Q: What chemical problem does this site pose for a binder?

A: The target, an OTU domain-containing protein from Acidobacteriota, presents strands and loops where arginines and a lysine sit among methionines and aromatic rings. An antibody Fv has to accommodate those charges while covering the greasy surfaces beside them. All structures and binding effects here are model predictions, and experiments might disagree.

Q: We begin from these sequences, numbered sequentially along each chain rather than by an antibody scheme.

Target: MRSFDHDPIAVGKPNWLPLEMLLAPSECEDYMYMGRAGDIELYKHRWTRRYLNISSDGRCFYRLANGTYIEISRDEAIRHVSS

Starting design: VH: EVQLQESGPSLVKPSQTLSLTCSVTGDSITLDDLSWIRKFPGNKLEYMGYITIYGITFYHPSLKSRISITRDTSKNQYYLQLNSVTTEDTATYYCASDDFAVWGAGTTVTVSS VL: DIVLTQSPATLSVTPGDSVSLSCRASQSAGSYLHWYQQKSHESPRLLIKYASKLQSGIPSRFSGSGSGTDFTLSINSVETEDFGMYFCQQDYNNYYTFGGGTKLEIK

Predicted complex (target, then binder):
Amino acid sequence: MRSFDHDPIAVGKPNWLPLEMLLAPSECEDYMYMGRAGDIELYKHRWTRRYLNISSDGRCFYRLANGTYIEISRDEAIRHVSS
Amino acid sequence: EVQLQESGPSLVKPSQTLSLTCSVTGDSITLDDLSWIRKFPGNKLEYMGYITIYGITFYHPSLKSRISITRDTSKNQYYLQLNSVTTEDTATYYCASDDFAVWGAGTTVTVSS
Amino acid sequence: DIVLTQSPATLSVTPGDSVSLSCRASQSAGSYLHWYQQKSHESPRLLIKYASKLQSGIPSRFSGSGSGTDFTLSINSVETEDFGMYFCQQDYNNYYTFGGGTKLEIK
């Protein structure tokens, strides 16, 4: 479990690698890069408007209402962003 | 369902800072990305910018030097500040949900000496 | 940033006419182009999402088409309640923009 309550992230250079390692190229086109919280890259799905959050080492995270991140499986993350 | 409501002054003098609040109410409030849009007297819309659920902001390039969008998650409120206003900033200001399905009623701000 | 250019700026019609409103993007917006109606003293109303997806509660006389850089909103047999402003908007990238609008007015 991680918390980034006071770590709003603006980055000058998007890092697409975690997403590209998780998804096929055509699926990656459905996401916008929104920034980073710590080492977690933030990708917003263009259709569902939900976030897929992936750390530099490929772990997936769900953001709770209180601003903390909990690790979830790849399948759980995909279900969240697709729902 | 959520509802959005803008509030703030209706008259601001040139060179001052315009400050507006967007309040979120309703059932099952989940904070989402929140947008600010304005409509000029000639009926043109301008997308001013938005703030993400992570607090990251994206601003229209023409406003980037003057605009600030913030939020207070404990109050379910979002804020717009526009510095150094001129009469060209006279408009109706709206907040809107990320999917643009929900809009506030708008608040008209006149910039006049 | 993606600049959206709407034409014509004003379209004067008689109820019953069918019309097409154009939105042209300065670079590809894919299918991430949306259409809104705004009547005087009202908030914008979402009509069409993703270029062609008619929204719930919107009359079937409205339709949208296009992709990439050229998009069209069509109104088949304009009714008196349709007069007002029409805007396109893109959210293809994280710097969203609106077009300049088309005013649909009674002839």

Weaker or stronger: the mutant with heavy Thr52Asp and light Asn94Ile?

A: Far weaker, by prediction, so the start remains the working design. Heavy Thr52 in CDR-H2 only grazes target Met34 and Tyr51, while light Asn94 in CDR-L3 hydrogen-bonds to the backbone of target Tyr33. The mutant has no reliable pose. A charge beside greasy residues or the loss of the amide could be responsible.

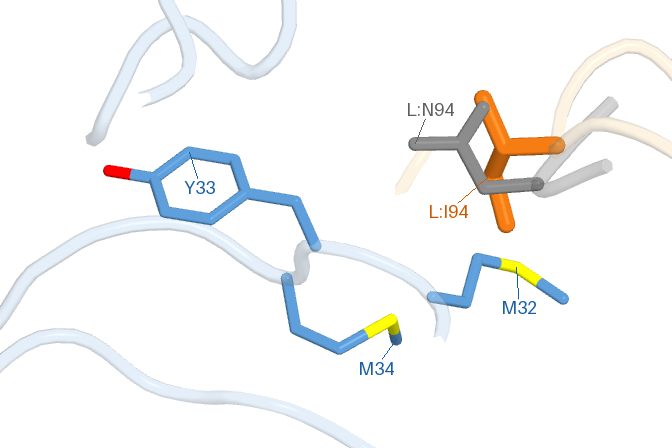
Light Asn94Ile near target Met32, Tyr33 and Met34, with the old side chain gray, the new one orange and target residues blue. Here and below, any dashes link polar atoms that lie close in one sampled model; the discussion ignores those that don't recur across predictions.

Q: Does heavy Asp99Leu make this a weaker binder?

A: Not weaker; predicted stronger, in fact, and it becomes the working design. Heavy Asp99 in CDR-H3 has no steady contact, whereas leucine packs against target Arg50. Heavy Asp33 also gains packing on target Tyr51, though light Tyr92 and Tyr96 lose contacts. An arginine's hydrocarbon stem can be a packing surface, which may suit leucine better than an unpaired acid.

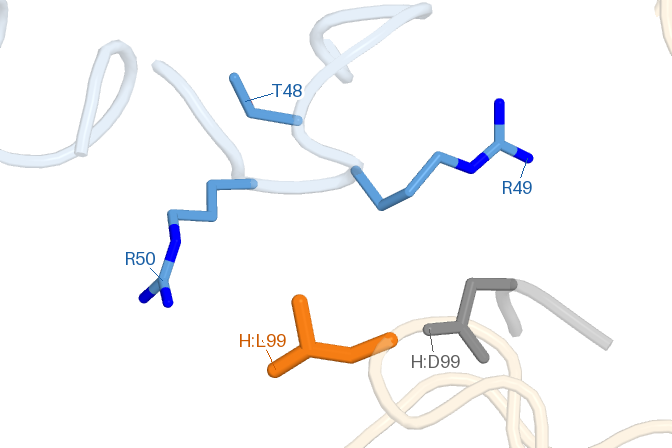
Heavy Asp99Leu near target Thr48, Arg49 and Arg50, with the old binder laid onto the new pose.

Q: Is heavy Ile53Gln with light Tyr32Ser and Asp91Trp expected to enhance or reduce affinity?

A: Expected to reduce it sharply, so we keep the working design. There, heavy Ile53 rests on target Tyr51, light Tyr32 covers target Arg46 and Trp47, and light Asp91 forms a salt bridge with target Arg49. No convincing pose emerges for the mutant. Losing a ring and a charge partner together is a plausible cause.

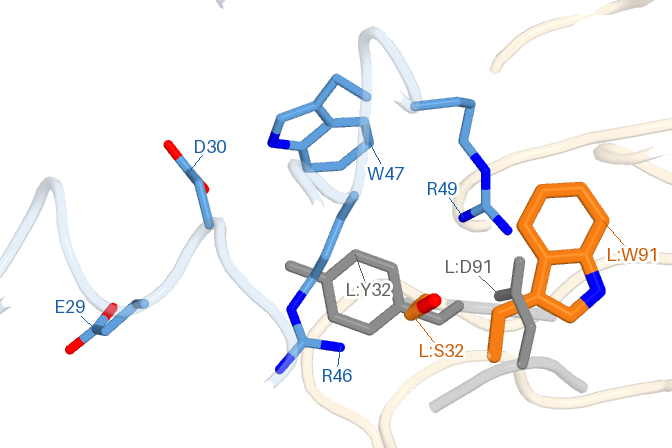
Light Asp91Trp and Tyr32Ser near target Glu29, Asp30, Arg46, Trp47 and Arg49.

Q: Heavy Asp33Ile with light Asp91Gly and Asn94Phe: good idea or bad for binding?

A: Bad in the model; binding drops steeply and the mutant is dropped. Heavy Asp33 in CDR-H1 pairs with target Lys44 and hydrogen-bonds to target Tyr51. The replacements cannot supply these bonds, light Asp91's salt bridge or light Asn94's hydrogen bond. The pose is uncertain, so blame is hard to assign.

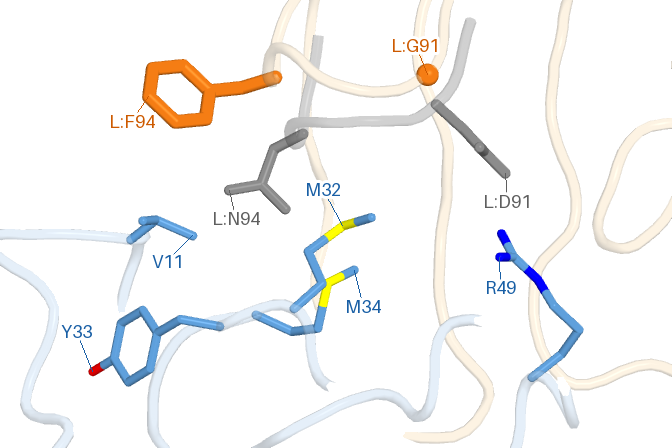
Light Asn94Phe and Asp91Gly near target Val11, Met32, Tyr33, Met34 and Arg49, with the mutant laid onto the earlier pose.

Q: Weaker or stronger with heavy Phe100Leu and light Gly30Arg?

A: Stronger, the model says, and both carry forward. Heavy position 100 makes no steady contact either way. In CDR-L1, arginine brushes target Glu29, which glycine does not reach. Light Tyr92 regains its packing on target Arg46, while heavy Ile53 loses a backbone hydrogen bond to target Arg63. A positive charge near an acid may help, but neither mutation is tested alone.

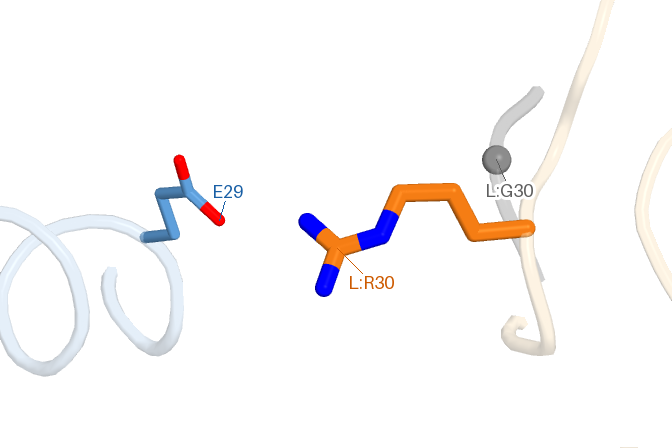
Light Gly30Arg near target Glu29.

Q: Would heavy Ile53Gln on its own weaken binding?

A: Not weaker, just about equivalent by prediction, so it is not adopted here. Glutamine in CDR-H2 packs against target Tyr51 as isoleucine does, and the backbone bond to target Arg63 returns. Meanwhile, heavy Phe58 leaves target Val11, and light Arg30 approaches the like-charged target Arg46. Gains and losses may cancel.

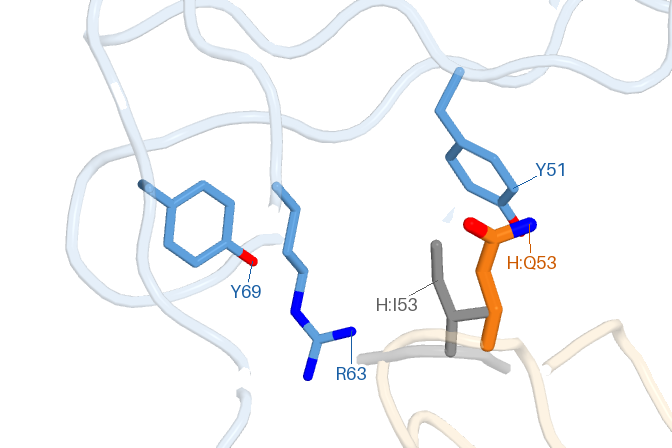
Heavy Ile53Gln near target Tyr51, Arg63 and Tyr69.

Q: Should heavy Tyr50Arg and Asp98Tyr with light Tyr50Thr enhance or reduce affinity?

A: They are expected to reduce it, and none is kept. Heavy position 50 goes from packing on target Met34 to skimming it. At heavy position 98, tyrosine packs on target Arg49 and bonds to the Arg46 backbone, but forfeits salt bridges to target Lys44 and Arg49. Light Thr50 still meets target Trp47, without tyrosine's hydrogen bonds. Heavy Asp32 takes over the salt bridges, apparently without making up for everything lost.

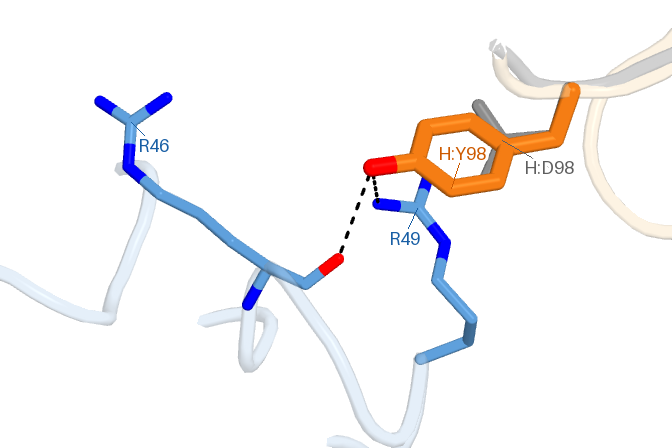
Heavy Asp98Tyr near target Arg46 and Arg49, with the old binder laid onto the new pose.

Q: Heavy Asp33Asn and Phe58Gly with light Ser31Asp: good or bad for binding?

A: Bad; predicted binding falls a long way, and the working design stands. Asparagine resembles heavy Asp33 but lacks the charge to pair with target Lys44. Glycine removes the ring lying on target Val11 and Met34, and light position 31 puts an acid where serine grazes target Trp47. Any of these might matter, as the model finds no trustworthy pose.

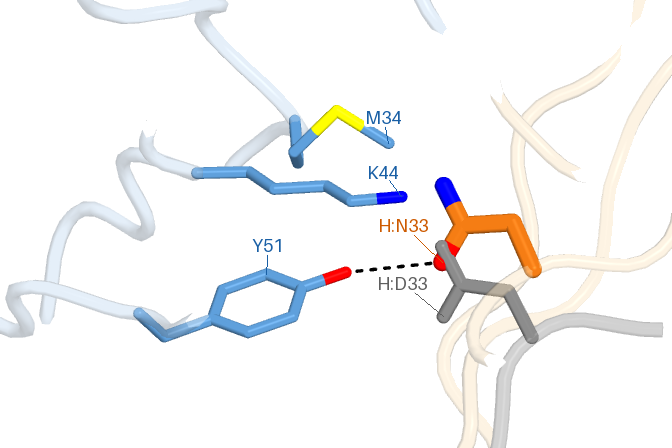
Heavy Asp33Asn near target Met34, Lys44 and Tyr51.

Q: Weaker or stronger with heavy Leu31Gln, Ile56Pro and Asp98Ser?

A: Much weaker in the prediction, so none carries forward. Heavy position 31 loses a faint touch on target Arg63. Proline at heavy 56 keeps target Ile9 and swaps Gly35 for Val11. Heavy Ser98 merely grazes target Arg49, leaving both salt bridges unmade, and heavy and light Tyr50 lose contacts too. These losses seem to outweigh a new salt bridge from light Arg30 to target Asp30.

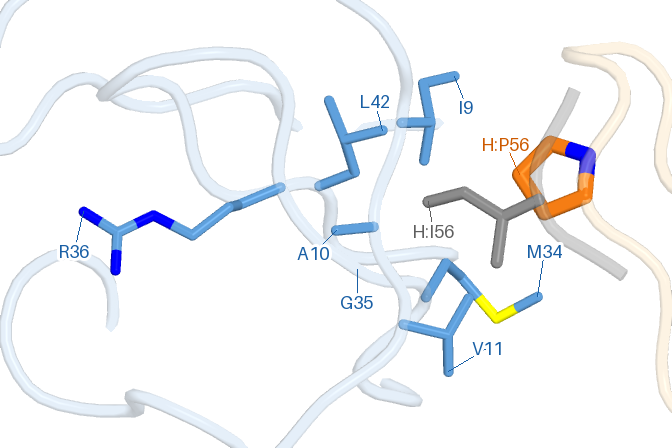
Heavy Ile56Pro near target Ile9, Val11, Met34 and Gly35.

Q: Does heavy Leu99Trp make a weaker binder?

A: Yes, a weaker one as modelled, so leucine stays. In the working design it now only brushes target Arg49. Tryptophan packs against that arginine, but light Tyr50 loses its hydrogen bond to it. The large ring may disturb an arginine that already has good partners.

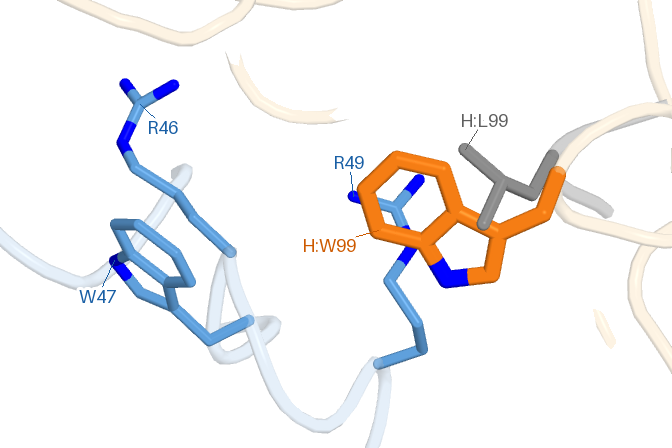
Heavy Leu99Trp near target Arg46, Trp47 and Arg49.

Q: Is heavy Gly55Ile expected to be affinity-enhancing or affinity-reducing?

A: Expected to be neither, and glycine stays. This CDR-H2 position goes from no steady contact to a glancing one with target Arg63, while heavy Phe58 loses target Val11. It seems too peripheral for added bulk to pay.

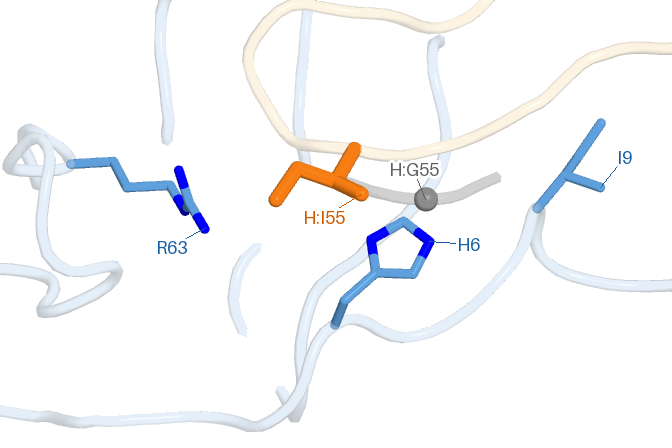
Heavy Gly55Ile near target His6, Ile9 and Arg63.

Q: Heavy Tyr50Arg with Phe58Leu: good idea or bad?

A: Bad, with a large predicted drop, so both rings stay. They pack on target Met34, and heavy Phe58 also covers target Val11. Arginine and leucine hardly reach this patch. The light chain gains some contacts, but light Tyr50 loses several. Broad aromatic faces probably cover the methionine better than a charged or smaller side chain.

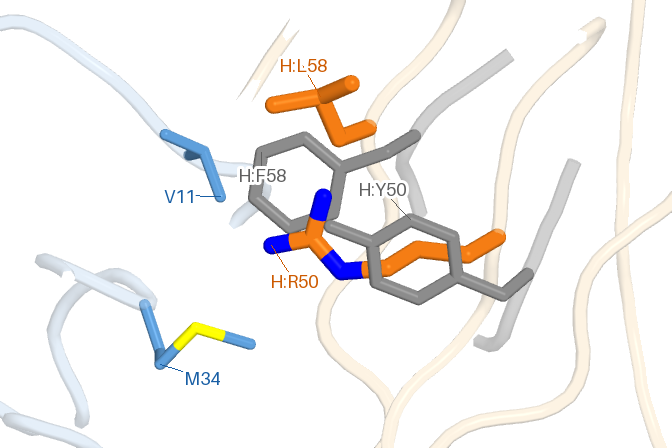
Heavy Phe58Leu and Tyr50Arg near target Val11 and Met34.

Q: Weaker or stronger with heavy Asp33Ser, Ile53Ala and Tyr54Ile?

A: Far weaker, as computed, and the working design is unchanged. Serine cannot form the salt bridge to target Lys44, and alanine offers target Tyr51 less surface. Heavy Tyr54 nestles among target Leu42, Tyr51 and Tyr69 and hydrogen-bonds to target Asn53, a double role isoleucine cannot fill. Without a dependable pose, these remain inferences.

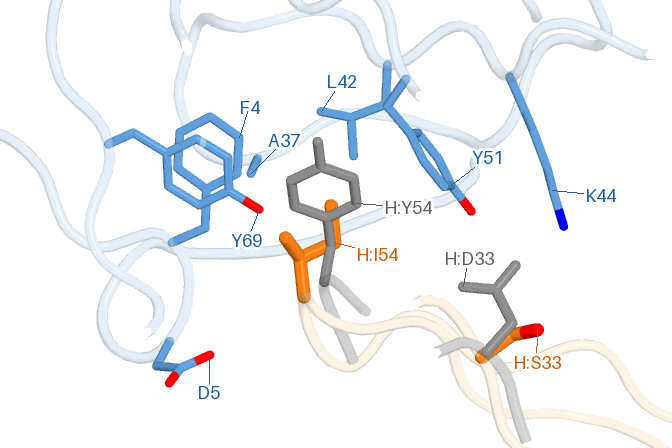
Heavy Tyr54Ile and Asp33Ser near target Leu42, Lys44, Tyr51 and Tyr69, with the mutant laid onto the earlier pose.

Q: Would heavy Leu34Trp and Ile53Gln with light Tyr32Phe weaken binding?

A: No, they are predicted to strengthen it, and all three enter the working design. Heavy position 34 has no steady contact before or after. Heavy Gln53 keeps target Tyr51 and restores the backbone bond to target Arg63. Light Phe32 still covers target Arg46 and Trp47, minus tyrosine's hydrogen bond. Nearby in the heavy chain, Thr30 gains bonds to target Arg63 and Ala65, and Leu31 packs on Ala65. CDR-H1 may be better seated, but no single mutation can be credited, and Ile53Gln alone is about neutral.

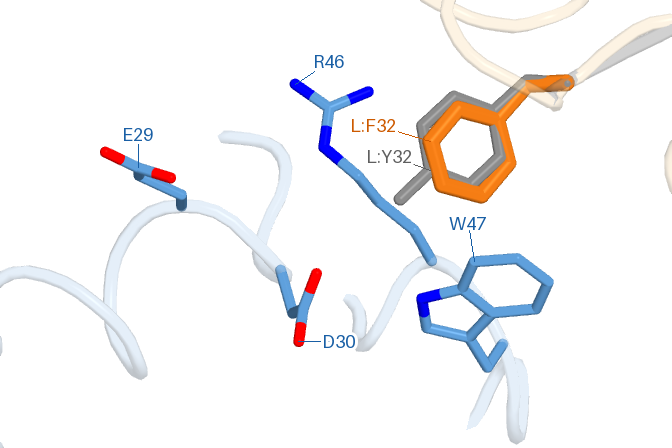
Light Tyr32Phe near target Glu29, Asp30, Arg46 and Trp47.

Q: Is heavy Asp33Gly with light Tyr92Asn expected to enhance or reduce affinity?

A: Expected to reduce it greatly, so neither is retained. Glycine removes the side chain that engages target Lys44 and Tyr51. Light Tyr92 packs on target Arg46 and bonds to it through its backbone, and asparagine offers less packing surface. The mutant cannot be placed with confidence, like every mutant so far lacking an acid at heavy 33.

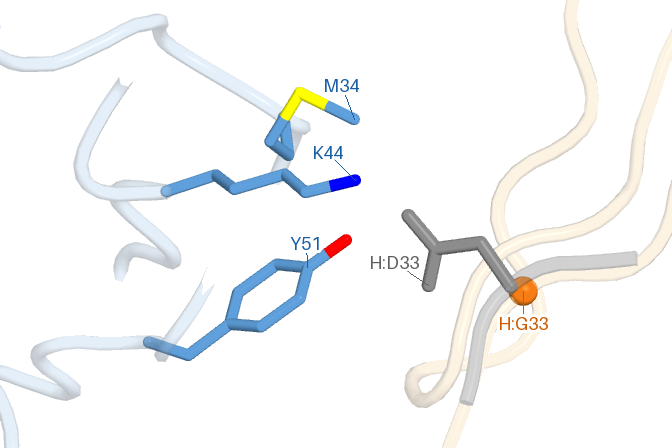
Heavy Asp33Gly near target Met34, Lys44 and Tyr51, with the mutant laid onto the earlier pose.

Q: Heavy Ser28Thr, Asp33Glu and Asp98Ser: good or bad for binding?

A: Bad; modelled binding drops, and we keep the working design. Heavy position 28 loses a slight touch on target Ala65. Heavy Glu33 holds target Lys44 but lets go of Tyr51, and heavy Ser98 packs on target Arg49 without either salt bridge. Heavy Thr30 and Leu31 also lose their recent gains, though other contacts appear. Keeping an acid at heavy 33 may be why a pose survives.

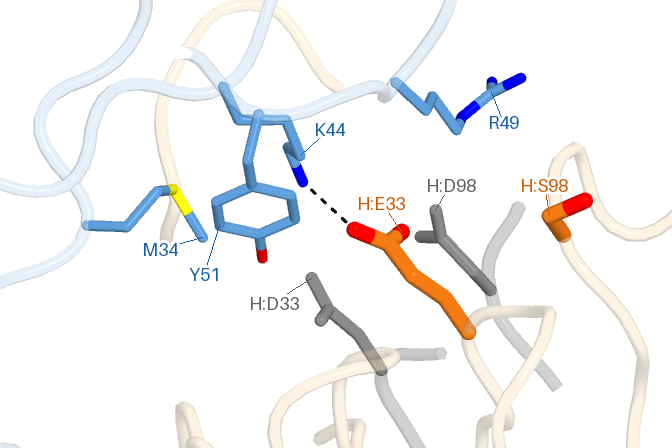
Heavy Asp33Glu and Asp98Ser near target Met34, Lys44, Arg49 and Tyr51.

Q: Weaker or stronger with heavy Thr30Leu and light Tyr50Phe?

A: Neither, by prediction, so the working design stays. Heavy Leu30 keeps the backbone bond to target Arg63 but loses the bond to Ala65. Light Phe50 in CDR-L2 still packs on target Trp47, without hydrogen bonds to target Arg46, Trp47 and Arg49. The contacts do not explain why those losses cost so little.

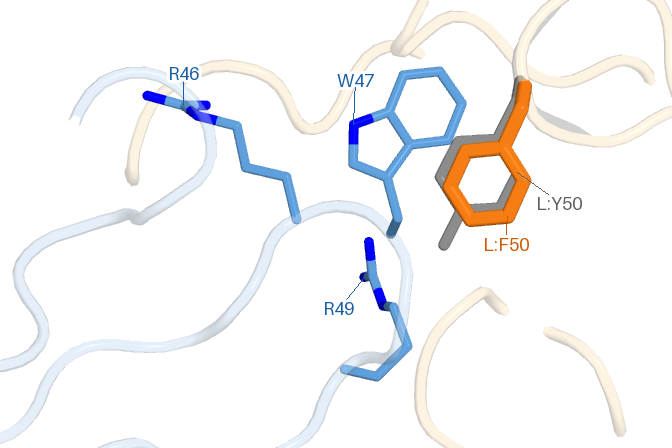
Light Tyr50Phe near target Arg46, Trp47 and Arg49.

Q: Which design comes out best overall?

A: The one with heavy Leu34Trp, Ile53Gln, Asp99Leu and Phe100Leu, plus light Gly30Arg and Tyr32Phe. It is predicted to bind far better than the start, with a confidently modelled interface.

Final design: VH: EVQLQESGPSLVKPSQTLSLTCSVTGDSITLDDWSWIRKFPGNKLEYMGYITQYGITFYHPSLKSRISITRDTSKNQYYLQLNSVTTEDTATYYCASDLLAVWGAGTTVTVSS VL: DIVLTQSPATLSVTPGDSVSLSCRASQSARSFLHWYQQKSHESPRLLIKYASKLQSGIPSRFSGSGSGTDFTLSINSVETEDFGMYFCQQDYNNYYTFGGGTKLEIK

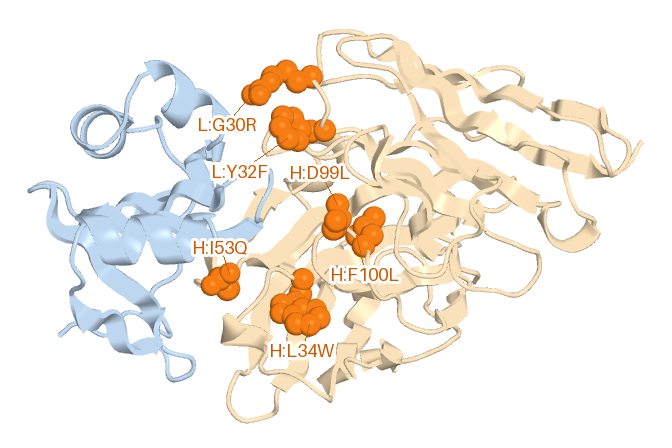
The final complex, target pale blue and binder pale orange, with side chains that differ from the start as orange spheres.

Q: What does this target want from a binder?

A: The predictions favor acids facing target Lys44 and Arg49, supplied by aspartates at heavy 33, heavy 98 and light 91. Around them they favor aromatic rings: heavy Tyr50 and Phe58 over target Met34, heavy Tyr54 among target Leu42, Tyr51 and Tyr69, and light positions 32, 50 and 92 around target Arg46 and Trp47. The hydroxyls at light 32 and 50 appear dispensable. Light Arg30 finds a partner in target Asp30 in the final model. Most of this evidence comes from combined mutations, so individual contributions are uncertain.

Single mutations favor leucine over aspartate or tryptophan at heavy 99, allow isoleucine or glutamine at heavy 53, and show no gain from isoleucine at heavy 55. Above all, the predictions argue against neutralizing the three central acids or replacing the surrounding rings with small or charged side chains.